Tuning a minibinder against a bacterial cupin

The starting design is a helical minibinder of 75 residues that rests mainly its second and third helices against a bacterial cupin domain-containing protein. Every structure and binding effect described here is predicted by computer, not measured.

Target sequence: MNGFTIVHMDDFERPFPKWALARKALGLQAFGMNITELPPGETIPEHDEVDRDQEEVFVVLSGDATMVIDGAEHAAPAGTFVRLDPEPQRTIVNTGEDACVVLLVSAPRTSGYTPIEWA

Starting binder: ESPRERRERLVRELRRALRRLLREAGPGITASELEQAVAREEYPETGVSQQEFQELLFDAVAGDDEIARAVERNR

The two are predicted to dock like this:
Amino acid sequence: MNGFTIVHMDDFERPFPKWALARKALGLQAFGMNITELPPGETIPEHDEVDRDQEEVFVVLSGDATMVIDGAEHAAPAGTFVRLDPEPQRTIVNTGEDACVVLLVSAPRTSGYTPIEWA
Amino acid sequence: ESPRERRERLVRELRRALRRLLREAGPGITASELEQAVAREEYPETGVSQQEFQELLFDAVAGDDEIARAVERNR
């Protein structure tokens, strides 16, 4: 083990075509990370993250998406970052005409990370 | 139940559900439809995060040639 891992996402394992398993490919231990690639009109299952207490971030890397949070729609073009507490129901849908690539990052609120409070 | 035994049980349950869904839907089901159906039925019962659920699904699909071929065939 050389203390680092470099892998292209084309080599990630996929349970179904839409999901690419970044955490597995990188061997991440401290947080979760995955890619979902959504064809036009497609979505992920609507869900919350209460069971594992996940703080979660969605990042729209390319394409045009719509984030749906507790039933309310929010435009999420490429470059949009969405941070979520565990409780809100969430999904994301590709409302554009091209494939949409979304990065998901998460960790439990009990992960042990705490920003340094300098003041 | 140990965490390893729990993982093995969840993977078996997902594999079983995927096989059943394939039988009921017939040859026209898409990979997206199959994924949505199994997630709707099974994900609430797992107690894991969505990201962890996708890793369990990978194990369920990878460990069954019939399921794996259906996912590839109906991309």

The binder's Leu34, Leu57, Val61 and Val71 gather around target Phe16, while its Gln51 hydrogen bonds to the target's strands. Acidic binder side chains pair with target Lys18, Arg23, Lys24 and Arg52. Each variant is made from, and compared with, the parent sequence, meaning the best design so far.

1. What do Ser32→Trp and Gln51→Met do? Ser32 hydrogen bonds to target Glu42, and Gln51 to target Met33, Asn34 and Ser106. The modelled interaction stays about the same, so the parent sequence stands. Trp32 keeps the Glu42 bond, while Met51 lies against the target's strands, where packing may offset the lost hydrogen bonds.

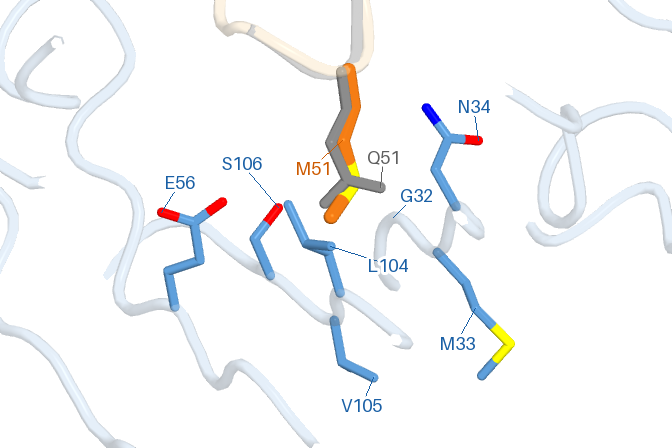
Gln51→Met near target Met33, Asn34 and Ser106, with the old side chain gray, the new one orange and target residues blue. Dashes in these pictures mark polar contacts in a single prediction; some don't hold up in repeat predictions, and the text doesn't count them.

2. How about Glu52→Trp with Phe58→Gln? Glu52 forms a salt bridge with target Arg52, and Phe58 covers target Glu13, Arg14, Pro15 and Leu21. The modelled interaction gets much weaker, and the binder cannot be placed reliably. Giving up both a charge pair and an aromatic surface may be too costly.

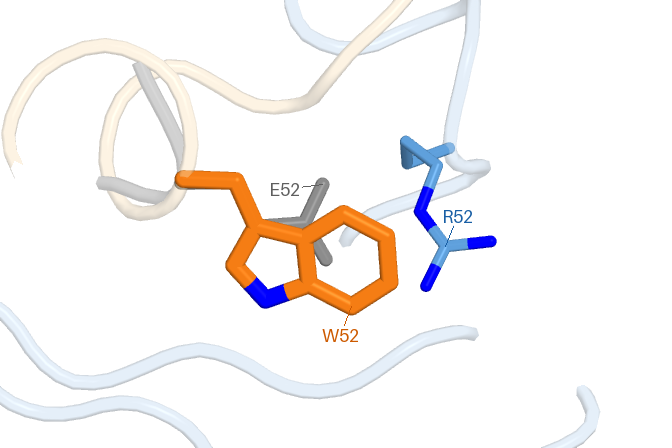
Glu52→Trp beside target Arg52, with the variant laid onto the parent's pose.

3. What follows from Ser49→Lys, Gln51→Arg, Gln54→Asn and Val71→Ile? The original residues touch target Arg52, Asn34, Trp19 and Phe16, respectively. The result is a far weaker modelled interaction with no dependable geometry. Added positive charge near the target's arginines is a plausible cause.

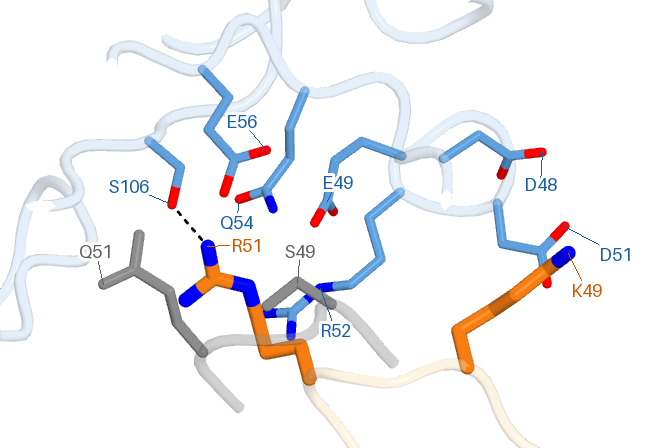
Gln51→Arg and Ser49→Lys among target Glu49, Arg52, Gln54 and Ser106.

4. What if Gln51→Arg comes with Glu35→Asp and Glu55→Asp? Gln51 bonds to the target's strands, while the glutamates pair with target Lys18 and Arg23. Again the modelled interaction weakens sharply, leaving the placement uncertain. Arginine may fit poorly at position 51, or the shorter acids may fall short of their partners.

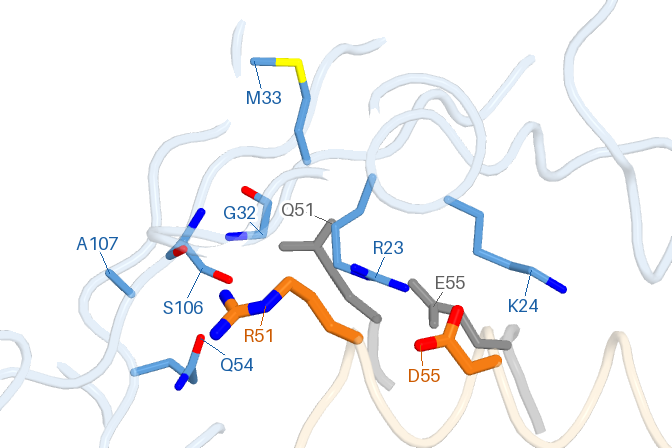
Gln51→Arg and Glu55→Asp overlaid on the parent's pose, near target Arg23, Lys24, Met33 and Ser106.

5. How do Ala31→Pro, Glu45→Gly and Gln51→Asn fare? Ala31 touches target Pro17, Gln51 bonds to the strands, and Glu45 has no steady partner. Modelled strength is essentially unchanged, and the substitutions are not kept. Pro31 still meets Pro17, and Asn51 still bonds to target Asn34 and Ser106, suggesting that a shorter amide can do similar work.

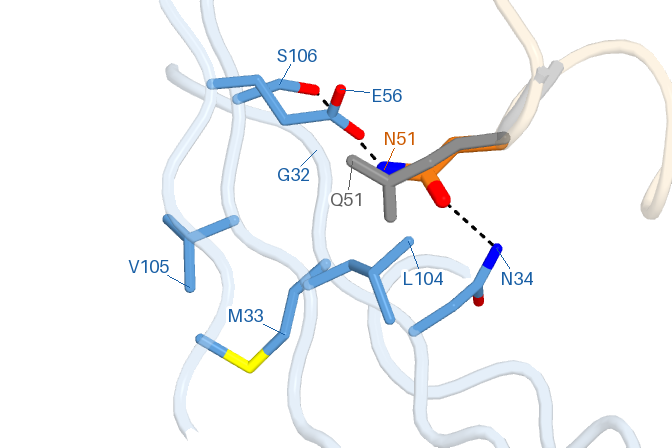
Gln51→Asn beside target Met33, Asn34 and Ser106.

6. What comes of Ser32→Trp, Glu35→Leu, Tyr43→His and Phe58→Lys? These positions contact target Glu42, Lys18, His47 and Leu21, respectively. The modelled interaction becomes much weaker, with no trustworthy arrangement. Leucine cannot reproduce Glu35's salt bridge or its hydrogen bond to target Trp19, and lysine puts a positive charge near target Lys24; either could contribute.

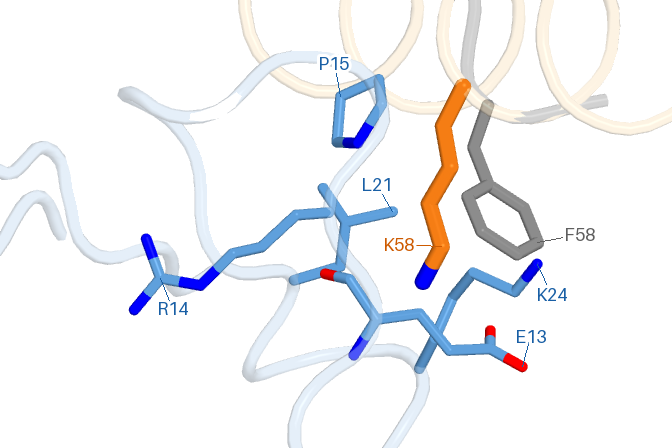
Phe58→Lys near target Glu13, Pro15, Leu21 and Lys24.

7. Do Ala31→Ser and Ser49→Ile make a difference? Ala31 rests on target Pro17, and Ser49, in a binder loop, on target Arg52 and Gln54. They leave the modelled interaction far weaker and the docking unresolved. A branched, oily residue may suit the loop poorly, although the two substitutions cannot be separated.

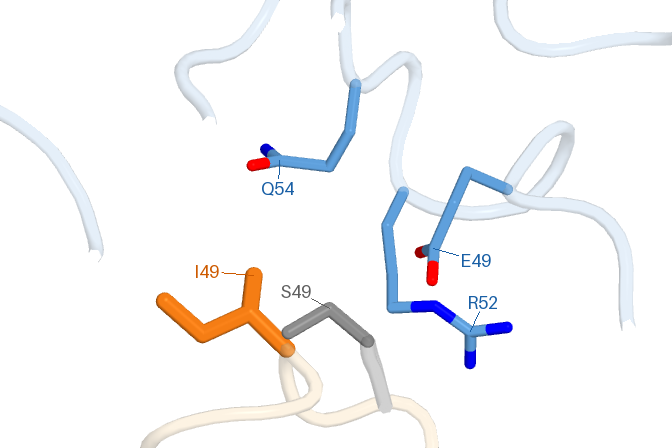
Ser49→Ile next to target Glu49, Arg52 and Gln54.

8. What happens with Ser32→Glu, Glu35→Lys, Gln54→Leu and Phe58→Tyr? The outgoing residues meet target Glu42, Lys18, Trp19 and the patch around Pro15, in that order. Modelled binding weakens greatly, and no clear pose emerges. Repulsion is a likely factor, since Glu32 would face target Glu42 and Lys35 would face target Lys18.

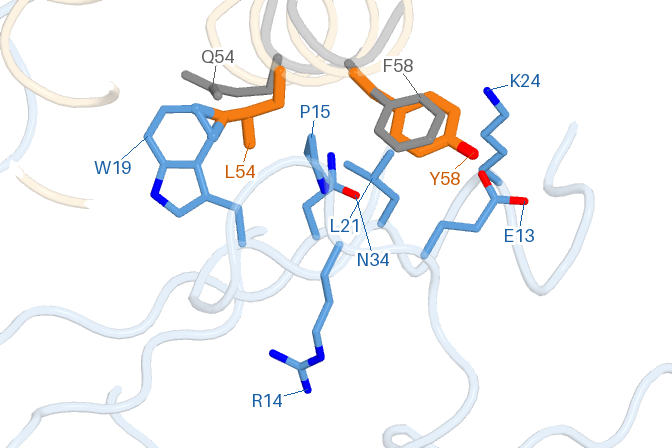
Phe58→Tyr and Gln54→Leu with target Glu13, Pro15, Trp19 and Asn34.

9. Where do Tyr43→His and Glu55→Arg lead? Tyr43 leans on target His47, and Glu55 forms a salt bridge with target Arg23. The modelled interaction is much weaker, and its contacts are too uncertain to read. Turning an attractive pair into two facing arginines probably hurts, though the smaller ring at position 43 may matter too.

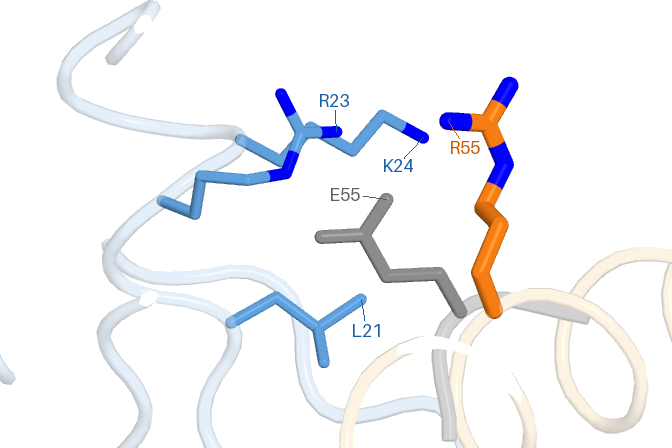
Glu55→Arg beside target Leu21, Arg23 and Lys24.

10. How about Gln51→His with Val71→Ile? Gln51 bonds to target Met33, Asn34 and Ser106, and Val71 touches target Phe16. The modelled interaction gets stronger, and this variant becomes the parent sequence. His51 keeps the Ser106 bond and sits against target Gly32, while Ile71 stays on Phe16. A compact polar ring or the slightly larger hydrophobic side chain may improve the fit.

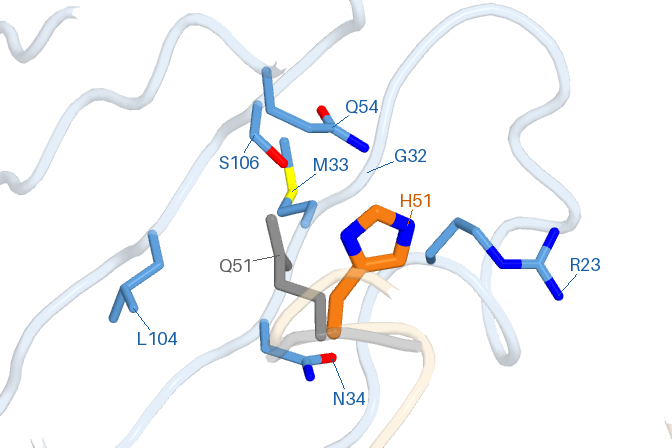
Gln51→His among target Gly32, Asn34 and Ser106.

11. What do Gln50→Leu, Gln54→Leu and Phe58→Tyr do together? Both glutamines touch target Trp19, Gln50 also meets target His47, and Phe58 covers the patch around target Pro15. They strengthen the modelled interaction, and all three are carried forward. The leucines give Trp19 nonpolar neighbours, while Tyr58 adds a hydrogen bond to target Glu13; either could help. Two of these substitutions also appear in variant 8, which points toward the charge changes as the trouble there.

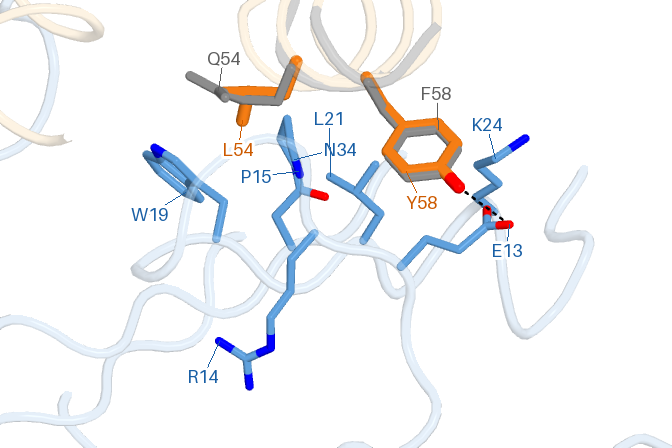
Phe58→Tyr and Gln54→Leu near target Glu13, Trp19, Lys24 and Asn34.

12. What is the effect of Glu35→Asp, Ala39→Val, Glu45→Arg and Arg75→Ala? Glu35 contacts target Phe16, Lys18 and Trp19, Ala39 meets target Pro45, Arg75 meets target Pro17, and Glu45 has no lasting contact. A stronger modelled interaction makes this the new parent sequence. Asp35 loses the Lys18 salt bridge but keeps the Trp19 hydrogen bond, Val39 rests on Pro45, and binder Val38 now reaches Phe16. Closer nonpolar packing may explain the gain, since Arg45 and Ala75 hardly engage the target.

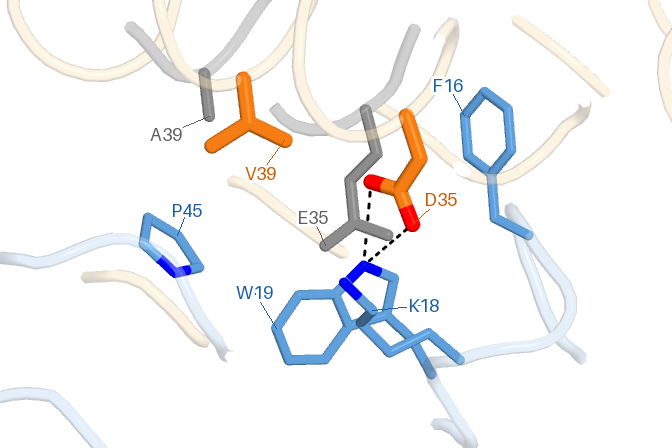
Glu35→Asp and Ala39→Val with target Phe16, Lys18, Trp19 and Pro45.

13. Do Leu18→Met and Gly47→Asn matter? Leu18 only grazes target Phe16, as Gly47 does target Asp51 and Arg52. The modelled interaction holds roughly level, and the parent sequence is retained. Met18 reaches Phe16 and Asn47 bonds to Arg52, but binder Ser49 and Leu50 lose contacts, perhaps cancelling the benefit.

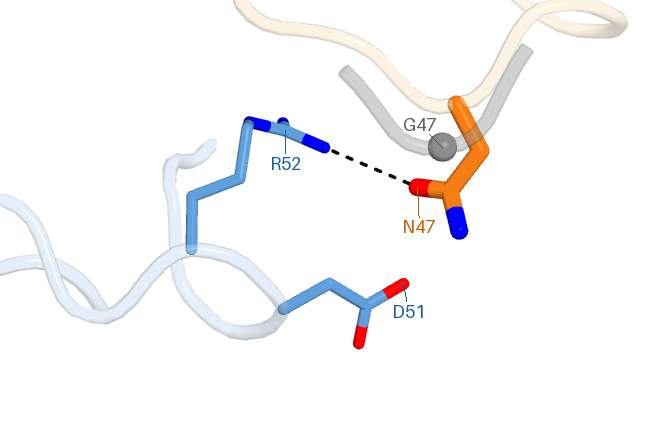
Gly47→Asn beside target Asp51 and Arg52.

14. What about Leu50→Phe and Tyr58→Gln? Leu50 lies against target His47, and Tyr58 bonds to target Glu13 while covering its neighbours. Little changes in modelled strength, so neither is adopted. Phe50 spreads across target Trp19, Ile44, Pro45 and His47, possibly compensating for Gln58's smaller footprint and missing hydrogen bond.

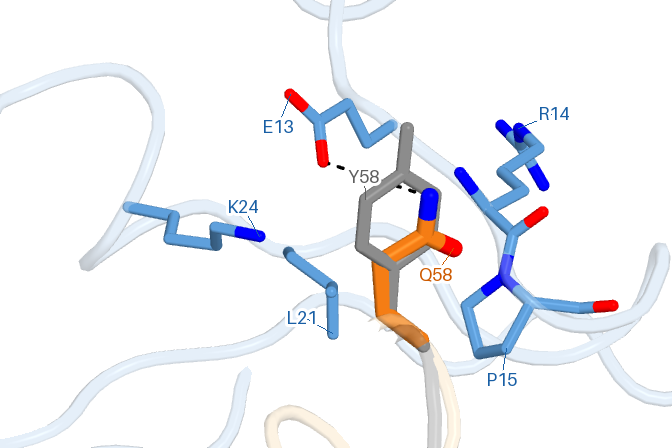
Tyr58→Gln near target Glu13, Pro15 and Leu21.

15. How do Asp35→Glu, His51→Asn, Tyr58→Trp and Ile71→Val compare? The first three positions hydrogen bond to target Trp19, Ser106 and Glu13, respectively, and Ile71 touches target Phe16. The modelled interaction is about as strong as before, and the parent sequence stays. Glu35 regains the salt bridge to target Lys18 and Asn51 bonds to the strands, while Trp58 loses the Glu13 bond. These trades appear to balance.

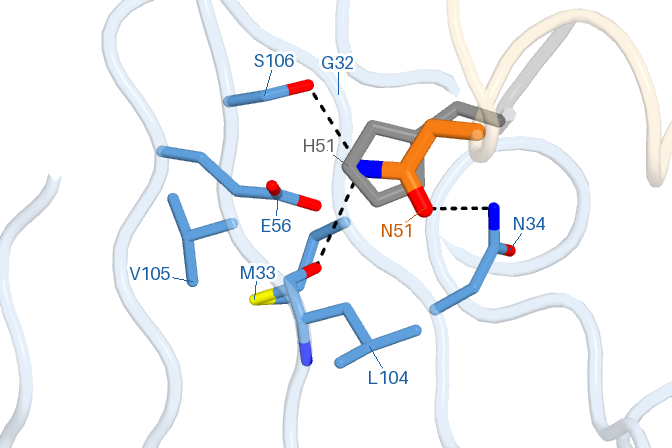
His51→Asn among target Asn34, Leu104 and Ser106.

16. What results from Asp35→Leu, Val38→Ile, Val39→Phe and His51→Asn? Asp35 bonds to target Trp19, the valines touch target Phe16 and Pro45, and His51 bonds to target Asn34 and Ser106. Here the modelled interaction gets far weaker. Leu35 lacks the Trp19 bond, Ile38 loses steady contact, and Phe39 remains on Pro45. Asn51 keeps the strand bonds and is tolerated in variants 5 and 15, so the second-helix substitutions are the likelier cause.

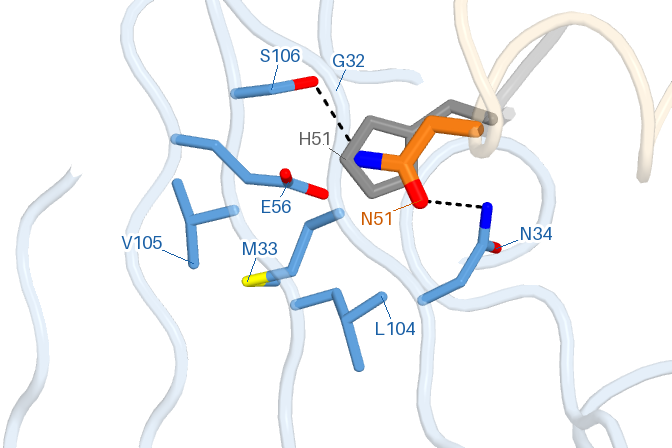
His51→Asn beside target Gly32, Asn34 and Ser106.

17. How do Ser32→Asn, Asp35→Glu, Tyr58→Phe and Ala68→Ser turn out? The first three positions bond to target Glu42, Trp19 and Glu13, respectively; Ala68 has no regular partner. The modelled interaction gets weaker. Asn32 bonds to target Lys18 instead, Phe58 has no hydroxyl for Glu13, and binder Val38 leaves target Phe16. Those losses may outweigh the restored salt bridges to target Lys18 and Lys24.

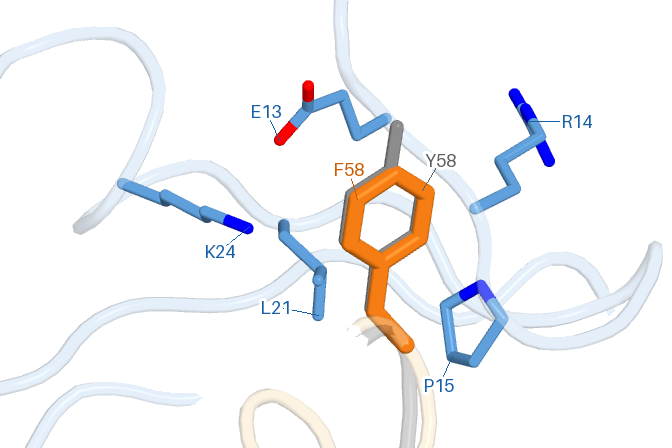
Tyr58→Phe near target Glu13, Pro15 and Lys24.

18. What happens with Leu18→Phe, Ala31→Gly, Leu34→Phe and Ser49→Glu? Leu34 presses on target Phe16, which Leu18 and Ala31 only brush, and Ser49 touches target Arg52. The modelled interaction weakens dramatically, with no reliable placement. Crowding around Phe16, a helix loosened by glycine or a disturbed loop could be responsible, but there are no contacts to decide among them.

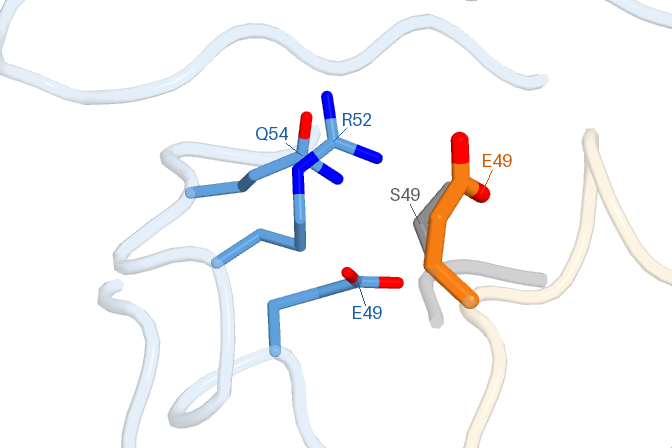
Ser49→Glu beside target Glu49, Arg52 and Gln54.

The best design overall is variant 12, which also carries the substitutions of variants 10 and 11. Its modelled interaction is much stronger than that of the starting design, and its interface is predicted with confidence.

Final binder: ESPRERRERLVRELRRALRRLLREAGPGITASELDQAVVREEYPRTGVSLHEFLELLYDAVAGDDEIARAIERNA

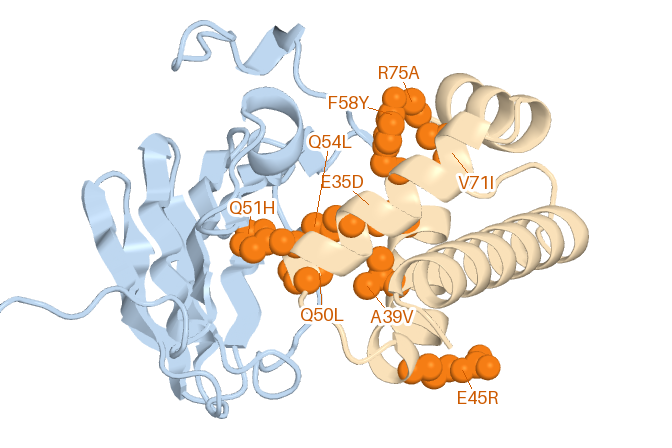
The whole final complex, with the target pale blue, the binder pale orange and side chains that differ from the start as orange spheres.

What does this target want from a binder? The predictions favor a nonpolar cradle for target Phe16, built from binder Leu34, Val38, Leu57 and Ile71, with further hydrophobic side chains at positions 39, 50 and 54 facing target Pro45, His47 and Trp19. Around that packing, they favor hydrogen bonding partners: an acid at binder position 35 for target Trp19, histidine at 51 for target Asn34 and Ser106, and tyrosine at 58 for target Glu13. There is some latitude, since asparagine or methionine at 51 and tryptophan or glutamine at 58 appear in variants that hold level.

The predictions also favor keeping binder Ser49 in its loop, Tyr43 against target His47, and Glu52 and Glu55 opposite target Arg52 and Arg23. They argue against placing like charges face to face, removing the acid at position 35, putting arginine at 51 or enlarging the residue at 49. Because every variant combines substitutions, each of these preferences is an inference from the overall pattern.